# Design review of an antibody Fv against a MoaD/ThiS family protein

The binder covered a surface made of an aromatic patch on the target's strands, an adjoining loop and short helix, and a glycine-rich C-terminal tail. The target was a MoaD/ThiS family protein from unclassified Anaerolineae.

Target sequence: MNVNFYATLRLITGKKTVSLDHLPDGVTVREVLEECFKLYPALRAELMKNDQEMLGHVHFFVNGRDVPYLPDVLETRISRSDKLDVFPAVGGGSGWGNGW

Starting Fv: VH: QVQLVQSGAEVKETGESLNISCKVSGNGFNAMIFSWVRQMPGNGLEWMGRIRVRDSKTNYRPSFQGHVTISADKSTSTAYLQWRSLKASDTAMYYCARISHWLSASGTITELFDIWGQGTMVTVSS VL: EIVMTQSPLTLPVTPGAPASISCRSSQSLVDSNGDNYLDWYLQKPGQSPQLLIYLASNRFSGVPDRFSGSGSGTDFTLKISRVEAEDVGVYYCMQSYSGYDFGQGTRLEIK

The predicted pose of the binder on its target:
């Protein structure tokens, strides 16, 4: 499966897309993140608040839907065909929309 | 599946206080953003304000600033809309709605009201 | 606040006919990426609102392809290619460019 990294996260990965082809269908978002952290340990500090939660305003999209808004959050099951896109936290953290 | 379950209908008098609730089933409450939307009888939708649960940051439509309070309780996974003193013009249906982030094909992150509660009817008699 | 003006306010439609609903904003809703922060919601009778279209033209998950959105800047349109009985309700545009403002609604009715 493929995980796309954006903005300053690419400075850590050195590329947009990281392939995790050894992971089977049905792994969780948490398991995907842990595999990414094994390959690129510096990602953990950019994405995680602690072992249980992601940082505020960090986005992990599964087919365009942000993980915090999915029923199972980090325990969301992933298929190999899912589009995975990861964005770093942005400063301010307003969440008020583009024109605020 | 995440659901927003609102408290039951209320019949109140002017000047009374009121607290209505929006309870979230499922995980992820701490990362969520909730809005309250008013629909007066026979009228359209009006956004009232929102809360980001993580840090309790609120934003209000100016016309509601000072009249209502929006809050959240992480321990019960519940968002609230509160009036200190009800007016007859507060008679309306009130919806809570979750704001979620969505990534467009063009790479733009936008905000969507993707899940709505069933509504709470509030009737305020003079 | 951005004033959102819909027309018509009531739209009677023969089953199977097309429908078109206009929404105009008092300010431009386009960002530097060319995305228009205009969404469409449907409130069916006795139900909560549901999202149909986001960023002017993108169908939300599960929305039938007979619904399409278009427009840019201040002028937006929702079209239904063939109206079905289940499409009855009130349609709202909403801007999410600066805060959140709904249009006054368009009641779609089968005649």
């Amino acid at each position: 499966m493929n995980v796309n990294f954006y903005a300053t996260l690419r400075l850590i990965t050195g590329k947009k897309t990281v392939s995790l082809d050894h992971l089977p269908d049905g792994v969780t978002v948490r398991e995907v993140l842990e595999e990414c952290f094994k390959l690129y340990p510096a990602l953990r500090a950019e994405l995680m608040k602690n072992d249980q939660e992601m940082l505020g305003h960090v986005h992990f999209f599964v087919n365009g839907r942000d993980v915090p808004y999915l029923p199972d959050v980090l325990e969301t099951r992933i298929s190999r065909s899912d589009k995975l896109d990861v964005f770093p936290a942005v400063g301010g953290g307003s969440g008020w929309g583009n024109g605020w | 599946q995440v659901q927003l379950v609102q408290s039951g209908a209320e019949v109140k008098e002017t000047g009374e206080s009121l607290n209505i609730s929006c309870k979230v089933s499922g995980n992820g409450f701490n990362a969520m953003i909730f809005s309250w939307v008013r629909q007066m009888p026979g009228n359209g939708l009006e956004w009232m304000g929102r809360i980001r649960v993580r840090d309790s940051k609120t934003n209000y439509r100016p016309s509601f600033q000072g009249h209502v309070t929006i809050s959240a309780d992480k321990s019960t996974s519940t968002a609230y809309l509160q009036w200190r003193s009800l007016k007859a013009s507060d008679t309306a249906m009130y919806y809570c709605a979750r704001i979620s982030h969505w990534l467009s094909a063009s790479g733009t992150i936008t905000e969507l009201f993707d899940i709505w509660g069933q509504g709470t009817m509030v009737t305020v008699s003079s | 606040e951005i004033v959102m003006t819909q027309s018509p306010l009531t739209l009677p439609v023969t089953p199977g006919a097309p429908a078109s609903i206009s929404c105009r904003s008092s300010q431009s809703l386009v960002d530097s990426n060319g995305d228009n922060y205009l969404d469409w919601y449907l409130q069916k009778p006795g139900q909560s609102p549901q999202l149909l279209i986001y960023l002017a033209s993108n169908r939300f998950s599960g929305v039938p392809d007979r619904f399409s959105g278009s427009g840019s800047g201040t002028d937006f349109t929702l079209k239904i290619s063939r109206v079905e009985a289940e499409d009855v309700g009130v349609y709202y545009c909403m801007q999410s460019y600066s805060g959140y403002d709904f249009g006054q609604g368009t009641r779609l009715e089968i005649k």

Binder residues carry HC (heavy chain) or LC (light chain) and are numbered sequentially along each chain, not by an antibody scheme. Unprefixed residues belong to the target.

At the start, CDR-H3 lay across the strand residues His59, Phe61, Asp85 and Phe87, the loop from Gly64 to Asp66, and Tyr69 on the helix. Both chains met Trp96 in the tail. Each mutant was built on and compared with the baseline, the best design up to that point. All structures and binding effects were computed rather than measured.

## 1. HC Arg54 to Glu and HC Leu103 to Pro

The predicted effect of HC Arg54 to Glu with HC Leu103 to Pro on binding was unfavorable, and neither was kept. In CDR-H2, HC Arg54 had rested on Gly56, near the like charge of Lys49. In CDR-H3, HC Leu103 had covered Phe61, Asp85 and Phe87 and made a backbone hydrogen bond with Gly64. The mutant could not be placed reliably, and the effects of charge reversal and proline could not be separated.

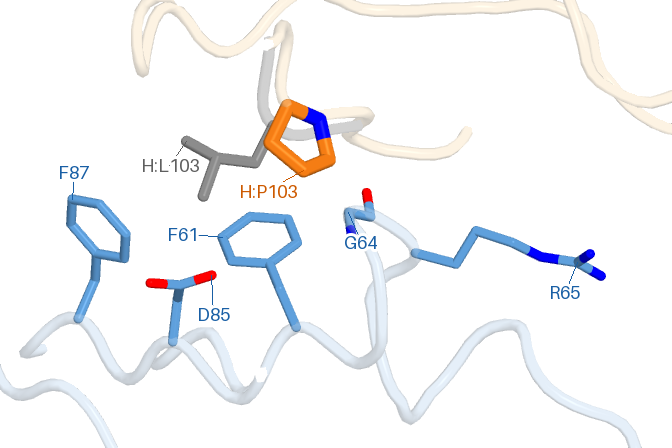
HC Leu103 to Pro is laid onto the earlier design's pose, with the old side chain gray, the new one orange, and target Phe61, Gly64, Arg65, Asp85 and Phe87 blue. Here and below, any dashes link polar atoms that lie close in one sampled model; some don't hold up in repeat predictions, and the text doesn't count them.

## 2. LC Ser98 to Arg

With LC Ser98 to Arg, the binder was predicted to grip the target better, and this became the baseline. The CDR-L3 serine had grazed Trp96, while the longer arginine only brushed Asn98 and Trp100. Elsewhere, HC Arg98 came near the like charge of Arg65. These contacts did not explain the gain.

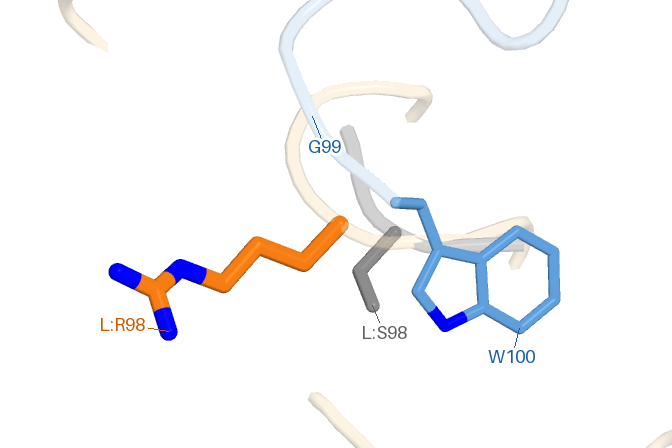
LC Ser98 to Arg is shown with target Gly99 and Trp100.

## 3. HC Arg98 to Ile and HC Trp102 to Glu

HC Arg98 to Ile with HC Trp102 to Glu was expected to lower affinity sharply, and the pair was dropped. In CDR-H3, the arginine had lain against Tyr69 and the tryptophan against Gly64 and Arg65. Glutamate might in principle pair with Arg65, but no dependable pose emerged. The loss of broad packing surfaces may have outweighed any attraction.

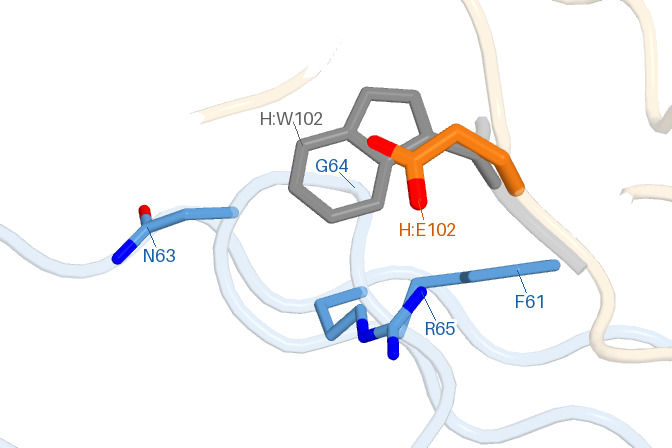
HC Trp102 to Glu is shown with target Phe61, Asn63, Gly64 and Arg65.

## 4. HC Ser100 to Tyr

Following HC Ser100 to Tyr, the binder was predicted to bind less tightly, so serine stayed. This small CDR-H3 residue had sat against Tyr69. An aromatic ring may have lacked room there, although the mutant's pose was too uncertain to show it.

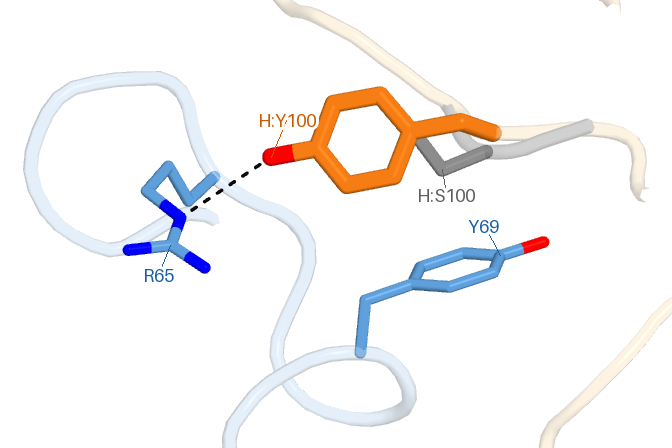
HC Ser100 to Tyr is shown with target Arg65 and Tyr69.

## 5. HC Arg98 to Thr and HC Ile109 to Leu

The computed binding outcome for HC Arg98 to Thr with HC Ile109 to Leu was a large loss, and the baseline stood. The arginine had contacted Tyr69, and the isoleucine, also in CDR-H3, had met Phe61 and Phe87. The new contacts could not be established. Both mutants that shortened HC Arg98 fared badly, suggesting that its reach mattered, but neither changed it alone.

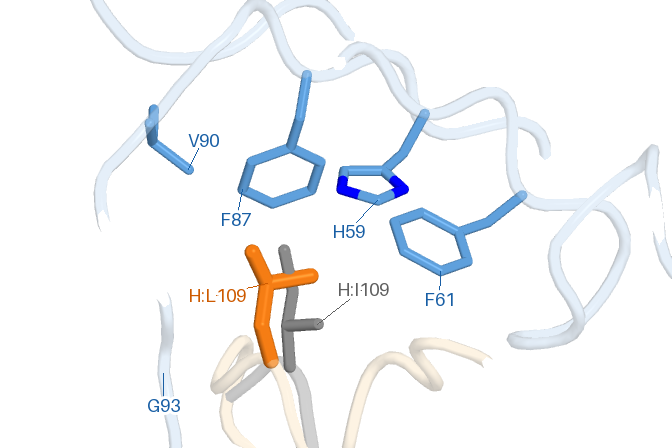
HC Ile109 to Leu is shown with target His59, Phe61 and Phe87.

## 6. HC Ile33 to Met

HC Ile33 to Met spared predicted affinity without improving it and was not adopted. Either hydrophobic side chain at this CDR-H1 position only skimmed Tyr69. A hydrogen bond from HC Asn27 to the Pro71 backbone disappeared at no apparent cost.

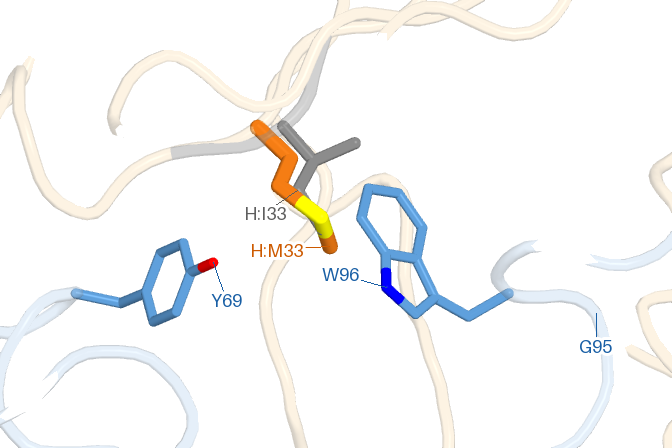
HC Ile33 to Met is shown with target Tyr69, Gly95 and Trp96.

## 7. HC Met32 to Gln and HC Arg52 to Ser

The modelled effect of HC Met32 to Gln with HC Arg52 to Ser on binding was strongly favorable, and both entered the baseline. In CDR-H1, glutamine preserved methionine's packing against Tyr69 and added a hydrogen bond to the Pro68 backbone, which an amide can donate and a thioether cannot. In CDR-H2, serine gave up arginine's contact with His57 and found no lasting partner.

The HC Ile33 backbone also gained a hydrogen bond to Tyr69, and LC Gly99 paired its backbone with that of Gly95. Better anchoring on the helix was a plausible cause, though neither substitution was tested alone.

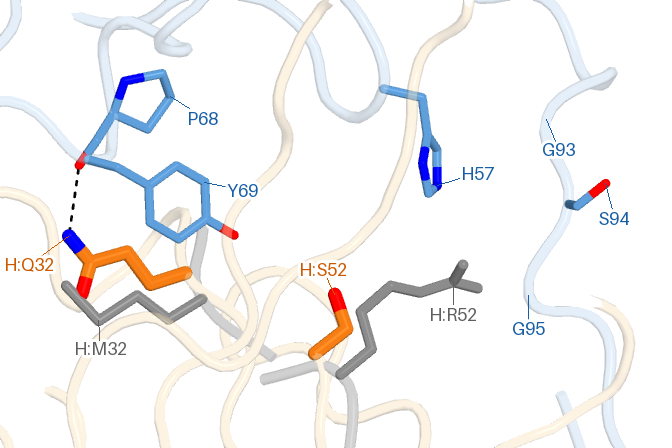
HC Met32 to Gln and HC Arg52 to Ser are shown with target His57, Pro68, Tyr69 and Gly93 through Gly95.

## 8. HC Ile33 to Phe

With HC Ile33 to Phe, the predicted grip on the target was about the same, and isoleucine stayed. The backbone bond to Tyr69 survived, the ring reached His57, and HC Arg54 engaged Met54 and Leu55. The bond between LC Gly99 and Gly95 was lost, perhaps offsetting those additions.

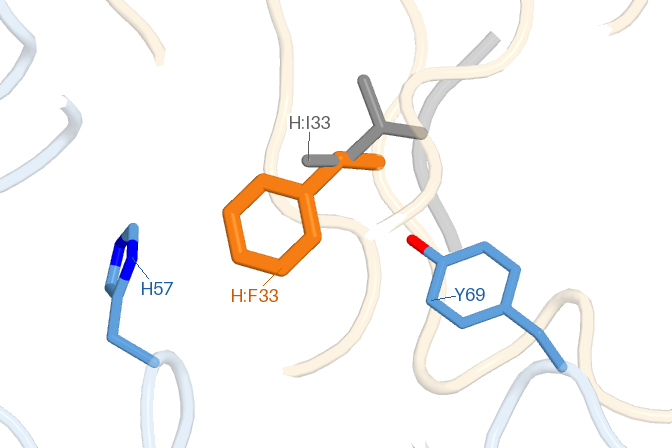
HC Ile33 to Phe is shown with target His57 and Tyr69.

## 9. LC Tyr97 to Phe

LC Tyr97 to Phe was expected to leave affinity essentially intact and was not carried forward. The CDR-L3 tyrosine had hardly reached Gly95. Phenylalanine, which lacks the hydroxyl, lay against Asn98 and hydrogen-bonded to it through its own backbone, with no evident benefit.

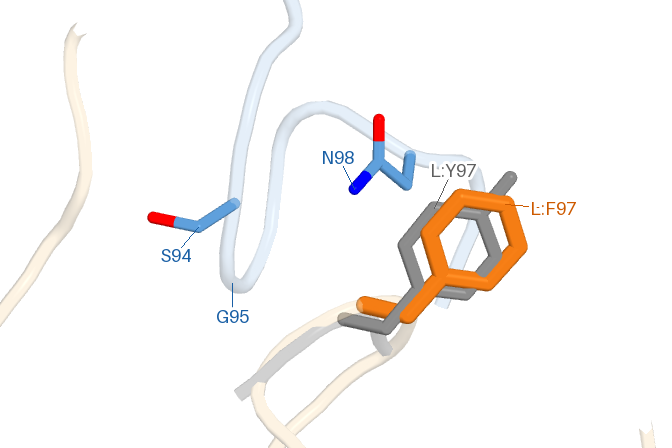
LC Tyr97 to Phe is shown with target Ser94, Gly95 and Asn98.

## 10. HC Leu103 to Pro

Following HC Leu103 to Pro alone, the binder was predicted to bind far less tightly, and leucine was retained. No reliable pose replaced the one in which leucine had spanned Phe61, Asp85 and Phe87 and bonded to the Gly64 backbone. Proline has less reach, lacks a backbone NH and constrains a loop, so it probably disturbed both packing and pairing. It could also have accounted for the first mutant's loss.

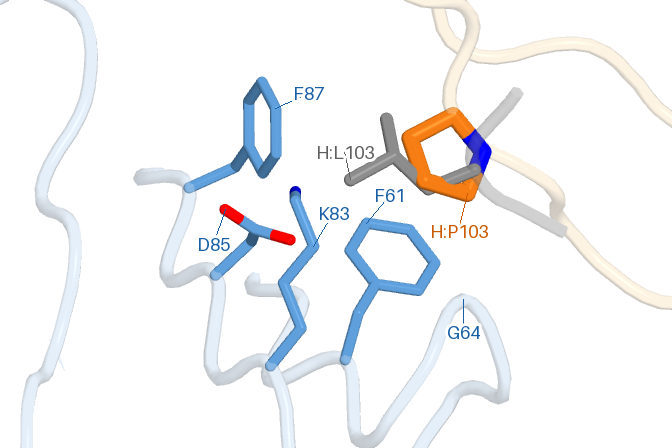
HC Leu103 to Pro is shown with target Phe61, Gly64, Asp85 and Phe87.

## 11. HC Glu111 to Ser

Against the baseline, the predicted binding outcome for HC Glu111 to Ser was a wash, so glutamate stayed. This CDR-H3 position exchanged glancing contact with Ser94 and Gly95 for hydrogen bonds to Asn98, which HC Thr110 and LC Tyr37 also engaged. Meanwhile, LC Tyr37 left Ser94, and LC Ser96 and LC Gly99 lost their backbone bonds to Gly95. The tail seemed to accept either arrangement.

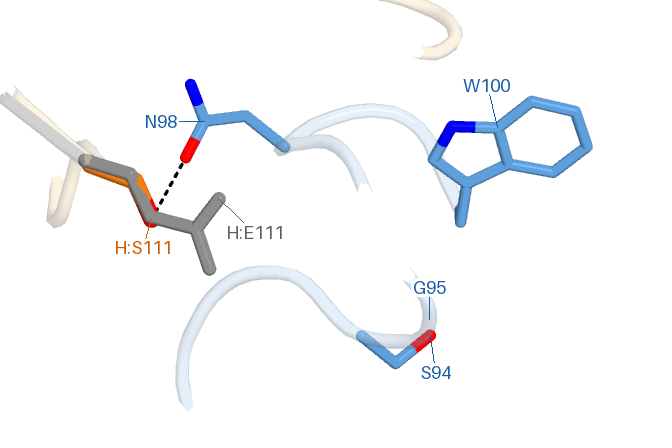
HC Glu111 to Ser is shown with target Ser94, Gly95, Asn98 and Trp100.

## 12. HC Gly28 to Ser

HC Gly28 to Ser compromised predicted affinity and was rejected. Both residues made only marginal contact with Pro68 and Val73. Further along CDR-H1, however, HC Gln32 lost its hydrogen bond to Pro68 and HC Ile33 its bond to Tyr69, while HC Arg98 and HC His101 gained contacts with Tyr69. Glycine may have allowed a loop shape that serine disfavored.

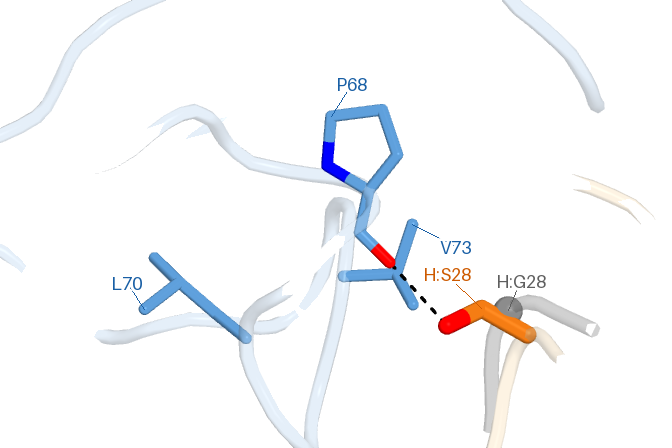
HC Gly28 to Ser is shown with target Pro68, Leu70 and Val73.

## 13. HC Gln32 to Tyr

The computed effect of HC Gln32 to Tyr on binding was unfavorable, and glutamine remained. The ring still met Tyr69, but the bond to the Pro68 backbone vanished, as did that between HC Ile33 and Tyr69 and some LC contacts with the tail. New Tyr69 contacts from HC Ala31, HC Arg98 and HC His101 apparently did not compensate. As in the preceding mutant, the particular CDR-H1 hydrogen bonds seemed to matter.

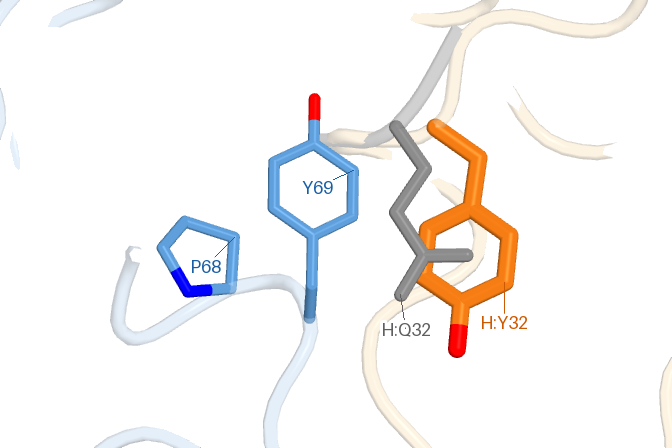
HC Gln32 to Tyr is shown with target Pro68 and Tyr69.

## 14. HC Ser100 to Arg and LC Tyr100 to Phe

With HC Ser100 to Arg and LC Tyr100 to Phe, the modelled grip was far worse, and both were discarded. Arginine maintained contact with Tyr69 but brought a positive charge close to Arg65. In CDR-L3, phenylalanine lost tyrosine's faint contact with Gly95, and LC Tyr37 and LC Ser96 lost tail contacts too. Crowding and repulsion were plausible causes, but the LC substitution may have contributed.

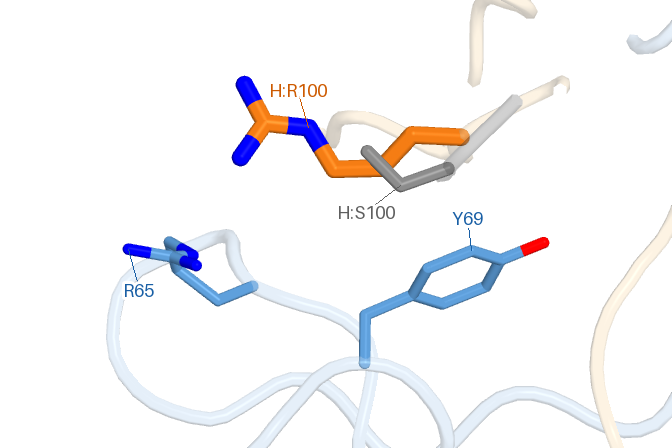
HC Ser100 to Arg is shown with target Arg65 and Tyr69.

## 15. HC Asn59 to Leu and HC Leu103 to Val

HC Asn59 to Leu with HC Leu103 to Val was expected to lower affinity greatly, and neither was kept. In CDR-H2, leucine reached Trp96 and Trp100, where asparagine had held no stable contact. The shorter, beta-branched valine retained Phe61, Phe87 and the Gly64 bond but no longer reached Asp85. Backbone bonds from HC Ile33 to Tyr69 and from CDR-L3 to Gly95 also disappeared. A poorer fit on the strands was possible, though neither substitution was isolated.

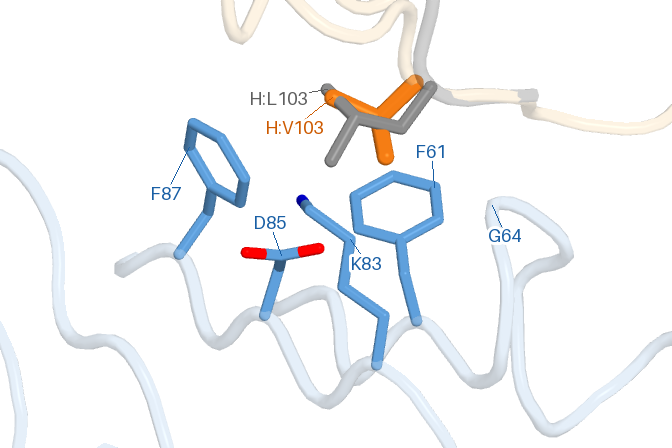
HC Leu103 to Val is shown with target Phe61, Gly64, Asp85 and Phe87.

## 16. HC His101 to Val and LC Ser96 to Ala

Following HC His101 to Val and LC Ser96 to Ala, the binder was predicted to bind more tightly, and both joined the baseline. The CDR-H3 histidine had contacted His59 and Asp66. Valine kept these, added Phe61 and Tyr69, and paired its backbone with Asp66. In CDR-L3, alanine preserved serine's backbone bond to Gly95.

Elsewhere, HC Arg54 engaged Met54 and Leu55, and HC Ile109 left His59. A compact hydrophobic residue that favors an extended backbone plausibly suited the aromatic patch, although the gain belonged to the pair.

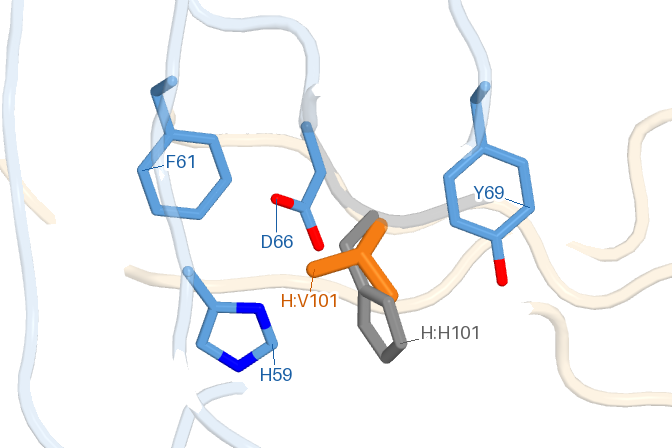
HC His101 to Val is shown with target His59, Phe61, Asp66 and Tyr69.

## 17. LC Tyr97 to Phe

On the new baseline, the predicted binding outcome for LC Tyr97 to Phe was again a wash, and tyrosine stayed. This time the substitution removed a backbone bond to Asn98. HC Arg61 and HC Pro62 gained contact with Trp100, while HC Trp47 left Trp96 and hydrogen bonds to Leu55 and Ser94 were lost. Tail contacts once more appeared interchangeable.

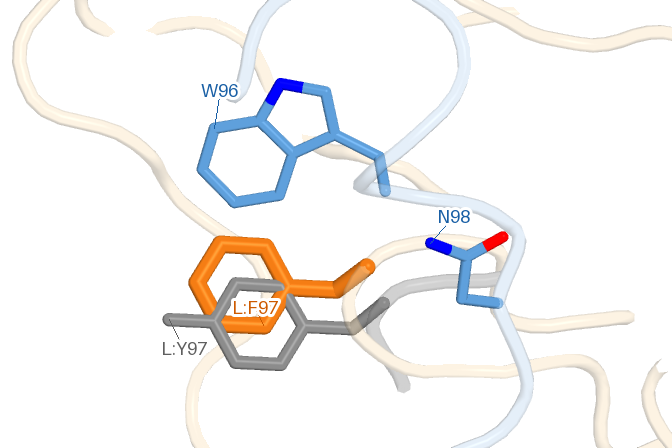
LC Tyr97 to Phe is shown with target Trp96 and Asn98.

## 18. HC Ser100 to Lys

HC Ser100 to Lys severely compromised predicted affinity and was rejected. Lysine still lay against Tyr69 but put its charge near Arg65. HC Val101 lost its backbone bond to Asp66, and HC Glu111 left Ser94. New contacts elsewhere, including a salt bridge from HC Lys74 to Glu53, did not rescue the mutant. Taken with the tyrosine and arginine mutants, this suggested that the site had little room and that positive charge added a further penalty.

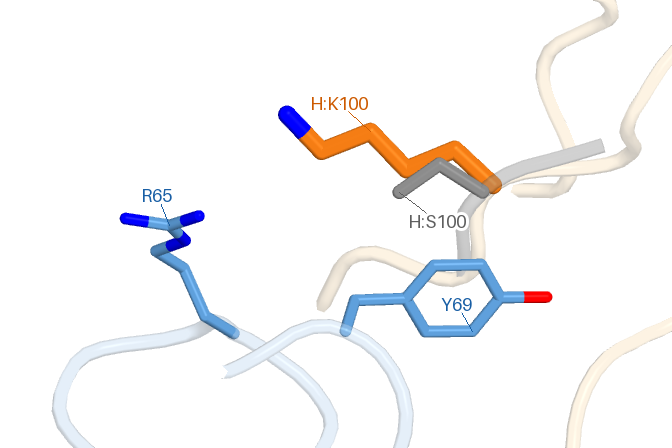
HC Ser100 to Lys is shown with target Arg65 and Tyr69.

## The final design and what the target wanted

The best design was mutant 16, which carried HC Met32 to Gln, HC Arg52 to Ser, HC His101 to Val, LC Ser96 to Ala and LC Ser98 to Arg. It was predicted to bind far better than the start, and its interface was modelled with confidence.

Final Fv: VH: QVQLVQSGAEVKETGESLNISCKVSGNGFNAQIFSWVRQMPGNGLEWMGRISVRDSKTNYRPSFQGHVTISADKSTSTAYLQWRSLKASDTAMYYCARISVWLSASGTITELFDIWGQGTMVTVSS VL: EIVMTQSPLTLPVTPGAPASISCRSSQSLVDSNGDNYLDWYLQKPGQSPQLLIYLASNRFSGVPDRFSGSGSGTDFTLKISRVEAEDVGVYYCMQAYRGYDFGQGTRLEIK

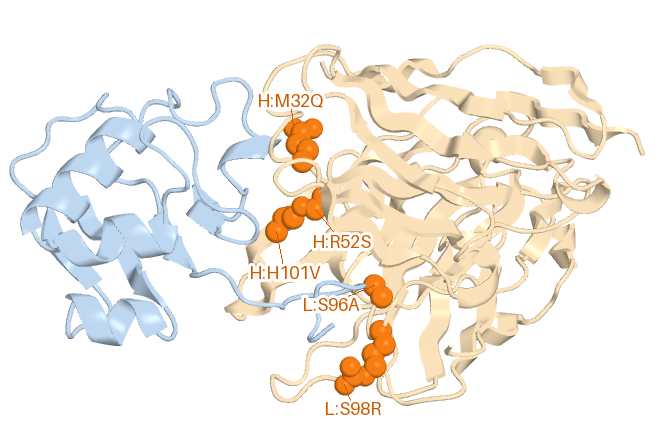
The whole final complex is shown with the target pale blue, the binder pale orange and the side chains that differ from the start as orange spheres.

The predictions favored a CDR-H3 that laid aliphatic side chains on the aromatic patch: HC Val101, HC Leu103 and HC Ile109, with backbone pairing to Asp66 and Gly64. Beside them, they favored a small, uncharged HC Ser100 and, on evidence from paired substitutions only, a long HC Arg98 against Tyr69 and an aromatic HC Trp102 against Arg65. At the helix, they favored a flexible HC Gly28 and an amide at HC Gln32 able to reach the Pro68 backbone. Near the tail, LC Arg98 helped for unclear reasons, while merely rearranging contacts brought little.

The predictions argued against proline or, less certainly, valine in place of HC Leu103, against bulk or positive charge in place of HC Ser100, and against CDR-H1 changes that gave up the hydrogen bonds to Pro68 and Tyr69.